# Editing a minibinder against an AraC family regulator

The target is an AraC family transcriptional regulator from Eubacteriales, possibly a single domain of it.

Target sequence: MSLNFAHPRDPVHRQRVLDGESTIDRYLSHQFKTYTGMPLIQFIIKKRLTAARNMIRSGMPAMDACMLCGFNDYSNFHKAFKKEFGKSPKEFRKI

Starting binder: SFREELKSIVFGNSDEEAIKKLIELIKKTKGKDKRDVILILAAVVMAPFLSEKEILDKAKELIAQ

Structure prediction before any mutation:
């Protein structure tokens, strides 16, 4: 089950085409992990957290960075951010 | 190895430099390895903006070209 944070306003039930596409999707996701050592969803989360951190360091409010980087829940963003960087989003804010 | 080369490109460079290296690698890679490089390129380019599903869909589109 992938995290759906990348489209906080996207319809999660837009389509349920799982058989053929799901098989190809699973293969490609496996290939990504095989070659990078990281699941694709984790890679996406990491890149988005890094982008959000840079926005916050530049003075953007943490809620705005959260939303712009595609996180749909600030609480989940806060937890993931702190796990990735060791500090809360607000601790990275430019003074 | 090819796997270690890809990891080094993705994680050892800025995104901009990784993209340049992946594009060059695509030019000299064939078959299934080329498809894997295209997948990784799509992920590096699109991960800041797109969902996992959208990245996979774009990778499939690019591989078919």
């Amino acid at each position: 089950m992938s995290l759906n944070f990348a489209h906080p306003r996207d319809p999660v039930h837009r389509q349920r085409v799982l058989d053929g596409e799901s098989t190809i999707d699973r293969y490609l996701s496996h290939q990504f992990k095989t070659y990078t050592g990281m699941p694709l969803i984790q890679f996406i989360i990491k890149k988005r957290l890094t982008a959000a951190r840079n926005m916050i360091r530049s003075g953007m409010p943490a809620m705005d960075a959260c939303m712009l980087c595609g996180f749909n829940d600030y609480s989940n963003f806060h937890k993931a951010f702190k796990k990735e960087f060791g500090k809360s989003p607000k601790e990275f804010r430019k003074i | 190895s090819f796997r270690e080369e890809l990891k080094s490109i993705v994680f050892g460079n800025s995104d901009e430099e990784a993209i340049k290296k992946l594009i060059e690698l695509i030019k000299k890679t064939k078959g299934k390895d080329k498809r894997d490089v295209i997948l990784i390129l799509a992920a590096v380019v699109m991960a800041p903006f797109l969902s996992e599903k959208e990245i996979l869909d774009k990778a499939k589109e690019l591989i078919a070209q």

Nothing here was measured in a lab: all structures and effects on binding are computational predictions.

## The loop and neighboring helices

Round 1 made two binder edits, A47->I and L56->I, and the variant was predicted to bind far worse than the starting design. A47, in the loop after helix 3, had nestled against the target's F43, I44 and K47, while L56 on helix 4 lay against the target's D25, L28 and L40. Branched isoleucine may fit either site poorly, but the variant had no reliable placement to inspect. The starting design remained the template, the best so far and the basis for further edits.

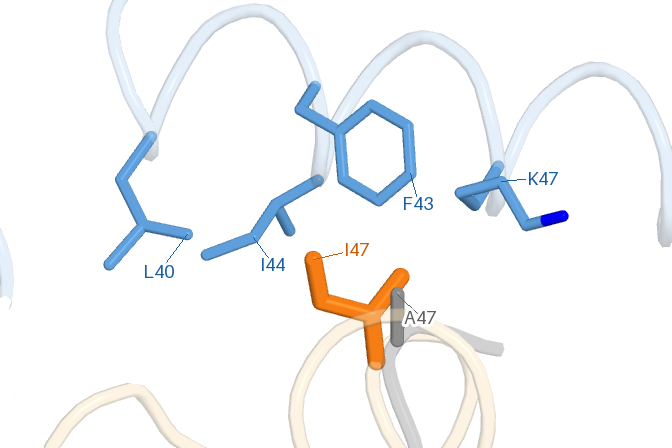
A47->I beside the target's L40, F43, I44 and K47, with the old side chain gray, the new one orange and target residues blue. Only one of the repeated predictions is pictured each time, with dashes for its possible hydrogen bonds; only those that persist from model to model count as bonds in the text.

Round 2 combined L6->I with A47->N and scored far below the template. On helix 1, isoleucine kept leucine's contact with the target's Y35, but N47 had no lasting contacts. New ones elsewhere did not compensate. Both replacements for A47 were larger, so space may have been tight, though neither was tested alone.

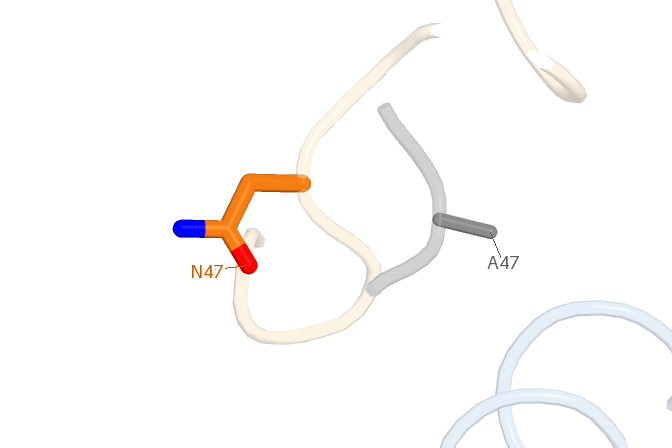
A47->N, with the old binder overlaid on the new pose and no target residue close enough to draw.

In round 3, D36->E and K58->Y were predicted to improve binding. On helix 3, D36 had hydrogen-bonded to the target's Q31 and Y35. The longer glutamate kept only the Q31 bond but rested against both residues. Position 58 made no steady contact before or after. Elsewhere, the binder's V44 met the target's F43, and its E52 gained a hydrogen bond to the target's S29. Both edits entered the template.

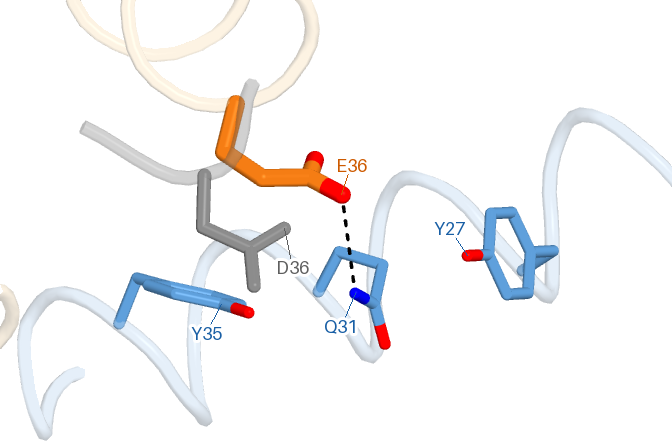
D36->E near the target's Y27, Q31 and Y35.

## Helix 4 and its surroundings

Round 4 tried A43->H and E52->D, a pair strongly disfavored by the calculation. The binder's A43 had sat against the target's F32 and F43, where a histidine ring might not fit. Shortening E52 could have cost its reach to the target's S29 and L40. With no dependable model of the complex, both explanations remained guesses.

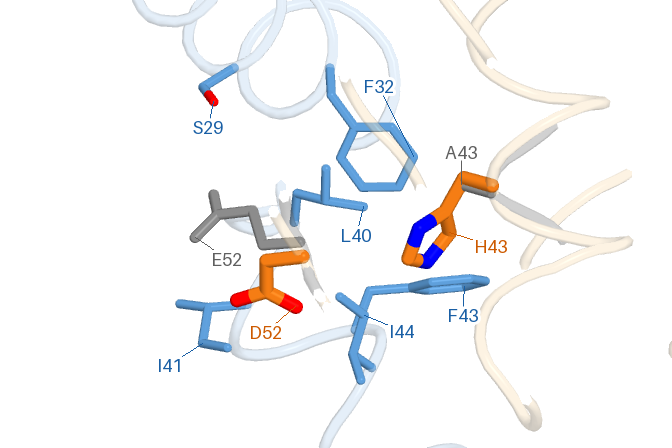
E52->D and A43->H overlaid on the earlier pose, near the target's S29, F32, L40, I41, F43 and I44.

E52->T and L56->V, in round 5, were predicted to diminish binding sharply. Both original side chains had touched the target's L40, and the variant could not be placed with confidence. The replacements are shorter and branch near the backbone, which may have cost both reach and helix stability.

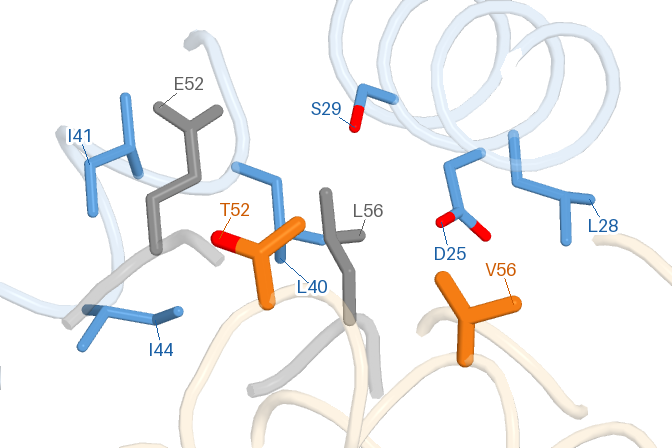
E52->T and L56->V near the target's D25, L28, S29, L40, I41 and I44.

Round 6 brought P48->E and K60->W, and the result was predicted to bind much worse, with an uncertain pose. P48 had only grazed the target's R48. K60 had done two jobs, laying its hydrocarbon stem against the target's I24 and L28 and forming a salt bridge with D25. Tryptophan cannot supply that charge, and losing proline may also have loosened the loop.

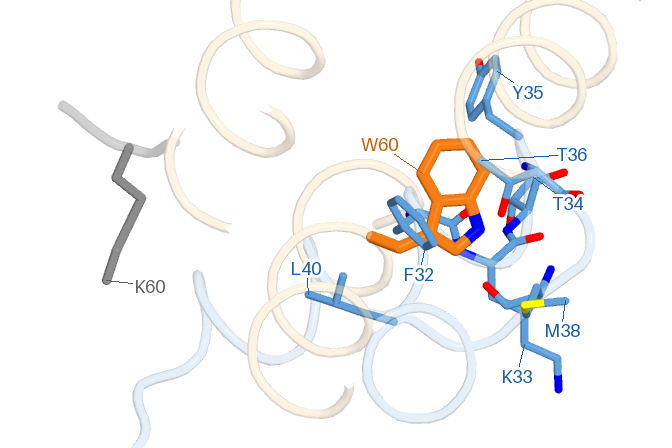
K60->W overlaid on the earlier pose, with the target's F32, K33, T34, Y35, T36, M38 and L40.

## Helices 1 and 3, and the binder's tail

Round 7 paired F11->L with I63->A and scored well below the template. F11 on helix 1 had covered the target's T36, M38 and F43, while I63 on helix 4 just brushed the target's L28. No trustworthy pose emerged. Both edits removed nonpolar surface, which plausibly weakened the interface or the binder's own fold.

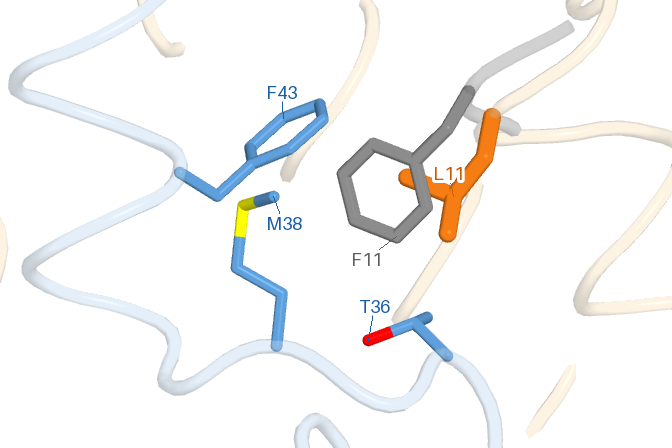
F11->L beside the target's T36, M38 and F43.

In round 8, E36->D and Q65->S were predicted to impair binding. Aspartate regained its hydrogen bond to the target's Y35, and neither residue at position 65 engaged the target steadily, so the contacts do not explain the decline. Together with round 3, this hints that glutamate suited position 36, although a second edit came along each time.

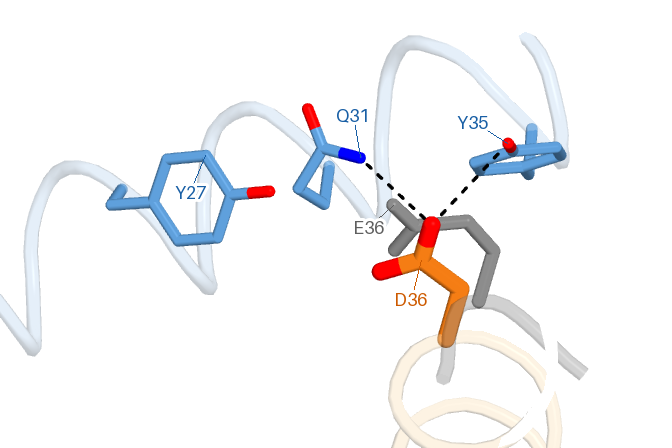
E36->D near the target's Y27, Q31 and Y35.

Round 9 introduced K7->Y and L41->S, which were predicted to boost binding. K7 had touched only the target's T36. Tyrosine hydrogen-bonded to that residue's backbone and spread across T36, M38 and F43, as suits a ring with a polar tip. S41 on helix 3 reached the target's F43, which L41 had not steadily done.

The pose shifted too. The binder's R3 and L6 left the target's Y35, and its F11 left T36, while R3 and V10 gained hydrogen bonds to the target's T36 and K47, respectively. Credit could not be divided between the edits, and both were carried forward.

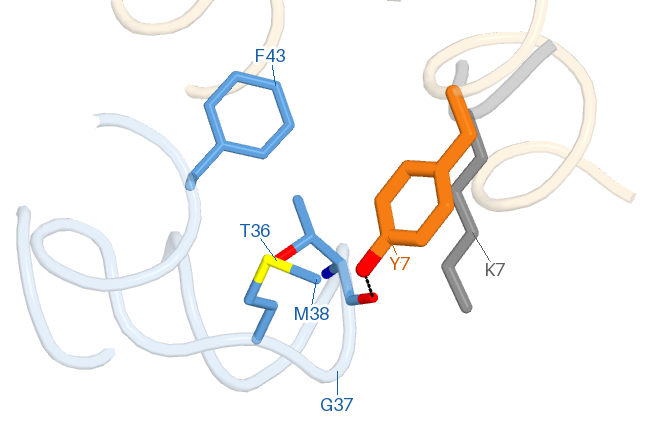
K7->Y, with the old binder overlaid on the new pose, beside the target's T36, G37, M38 and F43.

## The loop and the start of helix 1

A47->R and F49->K, in round 10, were predicted to impair binding severely, and the pose became unreliable. By now A47 had no steady target contact, while F49 leaned on the target's R48 and C69. Two added positive charges near the target's K47 and R48 may have been repelled, and the loop also lost a hydrophobic side chain.

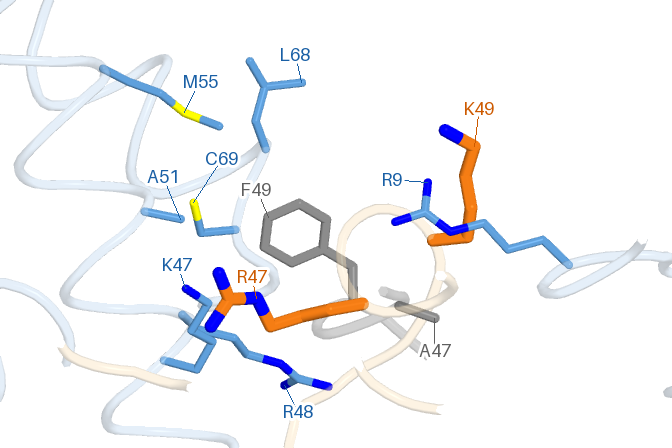
F49->K and A47->R overlaid on the earlier pose, with the target's R9, K47, R48, A51, M55, L68 and C69.

Round 11 tested R3->M and F49->L, and the calculation favored them. Methionine stayed against the target's T36 but gave up arginine's hydrogen bonds to the backbone of T34 and T36. Leucine kept the contact with the target's C69 and traded packing against R48 for a backbone hydrogen bond to it, while the binder's P48 lost touch with the target's K47. A smaller hydrophobic residue may have let the loop settle better. This variant became the template.

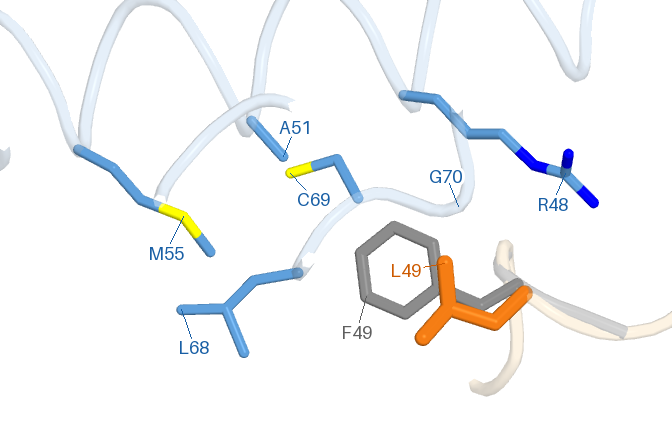
F49->L near the target's R48, A51, M55, L68, C69 and G70.

With Y7->E and P48->V, round 12 scored far below the template. The binder adopted a different pose, in which E7 formed a salt bridge with the target's K46 in place of tyrosine's contacts with T36, M38 and F43. V48 touched the target's I44 and K47 but lacked proline's backbone hydrogen bond to R48. The new contacts were apparently a poor exchange.

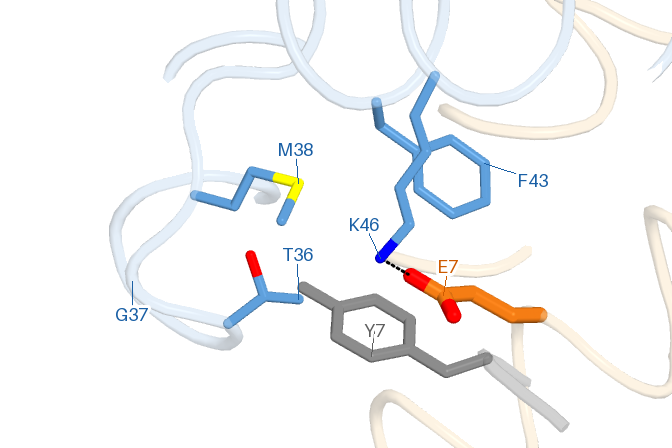
Y7->E with the target's T36, G37, M38, F43 and K46.

Round 13, M3->N with E61->N, left predicted binding about the same, and the template was kept. N3 touched the target's T36 as methionine had. On helix 4, N61 lost only faint contacts with the target's P8, R9 and H13. Both positions seemed tolerant.

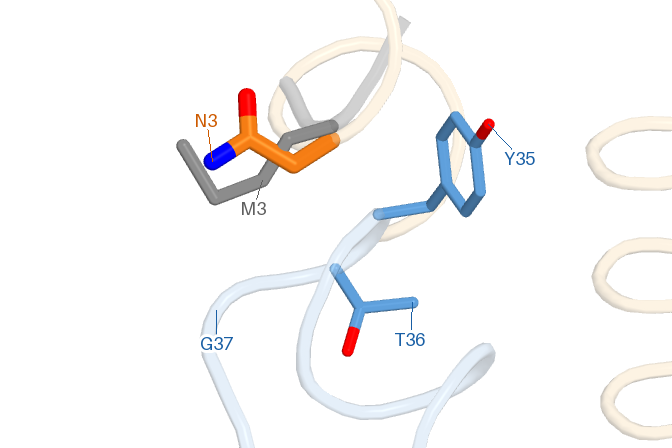
M3->N beside the target's Y35, T36 and G37.

## Around the target's F43 and K47

In round 14, V44->R and P48->S were predicted to bind far worse, and the model could not settle on a pose. V44 had fitted against the target's F43, I44 and K47, a site probably ill suited to a long, positive arginine. Serine may also have relaxed the loop that held the target's R48.

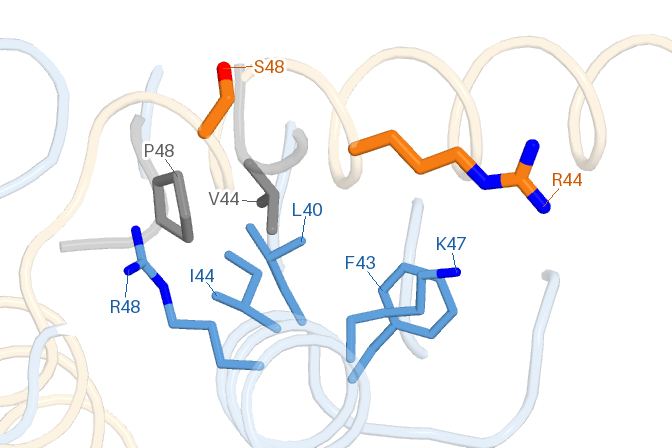
V44->R and P48->S near the target's L40, F43, I44, K47 and R48.

Round 15 combined F11->L with D57->E and was heavily disfavored. F11 had been lying against the target's F43, K46 and K47, but leucine kept none of these contacts. E57 on helix 4 still faced the like charge of the target's D25. The pose shifted, and the binder's L39, S41 and Y58 lost contacts as well. As in round 7, the ring's loss is a likely cause, though not an isolated one.

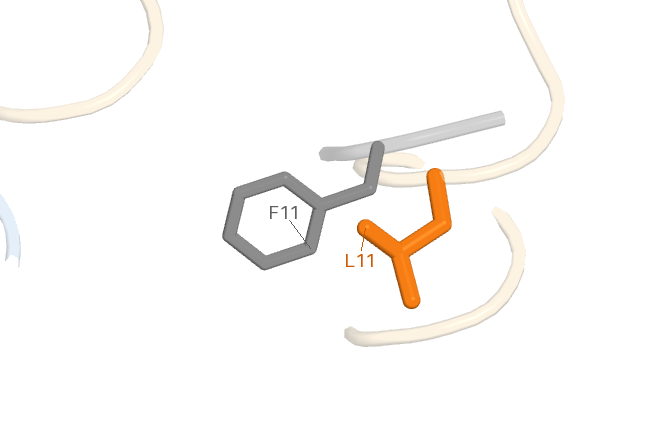
F11->L, with the old binder overlaid on the new pose and no target residue near enough to show.

D15->L and E52->R, in round 16, were predicted to diminish binding greatly. D15 on helix 2 had formed a salt bridge with the target's K47, and E52 had lain along the target's L40, I41 and I44. No credible pose was found. Removing two acids and adding an arginine probably worked against this positively charged region.

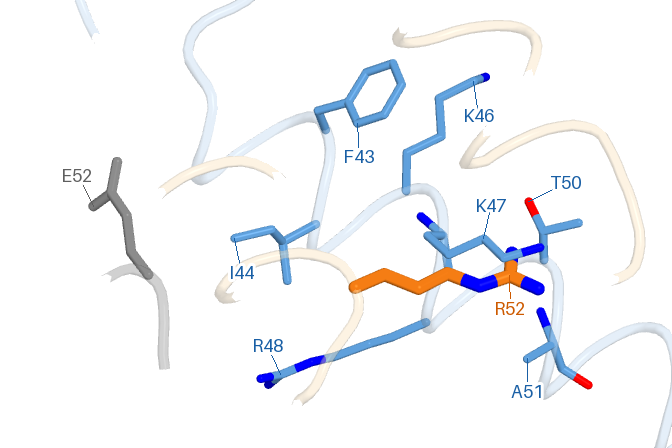
E52->R overlaid on the earlier pose, with the target's F43, I44, K46, K47, R48, T50 and A51.

Round 17 tried Y7->H and D15->E, which scored much lower than the template and gave no convincing placement. Histidine, smaller and more polar than tyrosine, may have failed to span the target's T36, M38 and F43. Glutamate kept the charge that paired with the target's K47, but perhaps not the geometry.

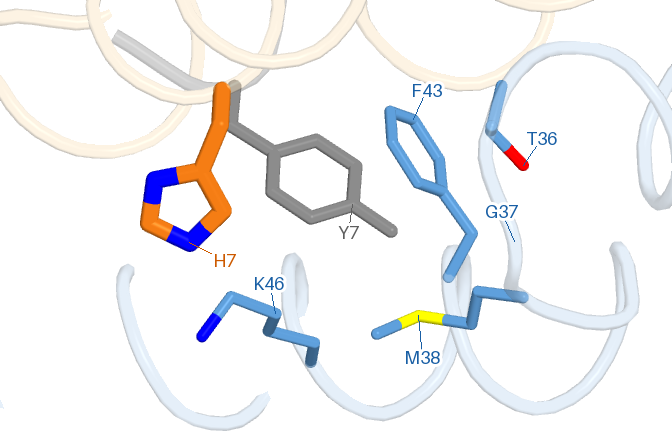
Y7->H overlaid on the earlier pose, near the target's T36, G37, M38, F43 and K46.

## The whole interface

The best design came from round 11 and carried R3->M, K7->Y, D36->E, L41->S, F49->L and K58->Y. It was predicted to bind far better than the start, with a confidently modelled interface.

Final binder: SFMEELYSIVFGNSDEEAIKKLIELIKKTKGKDKREVILISAAVVMAPLLSEKEILDYAKELIAQ

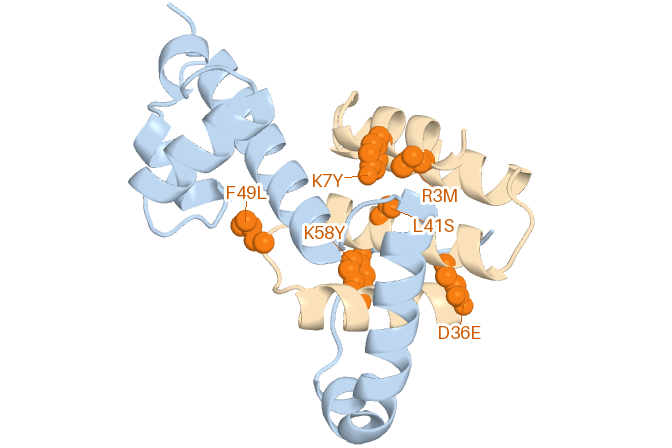
The final complex, with the target pale blue, the binder pale orange and side chains that differ from the start as orange spheres.

Since edits came in pairs, lessons about single positions are inferences. The predictions favor covering the target's surface around F43 and I44 with aromatic rings at binder positions 7 and 11, compact side chains at 41 and 44, and a long glutamate at 52. They favor leucine at 56 against the target's L28 and L40, and lean toward glutamate at 36.

The favored binder loop has alanine at 47, proline at 48 and leucine at 49, holding the target's R48 through backbone hydrogen bonds. Complementary charges complete the modelled interface, with the binder's D15 meeting the target's K47, and its K53 and K60 meeting E21 and D25. Binder positions 3 and 61 appear flexible in what they accept. The predictions argue against shrinking the helix 1 rings, enlarging A43 or A47, putting isoleucine or valine at 56, and adding positive charge near the target's K47 and R48.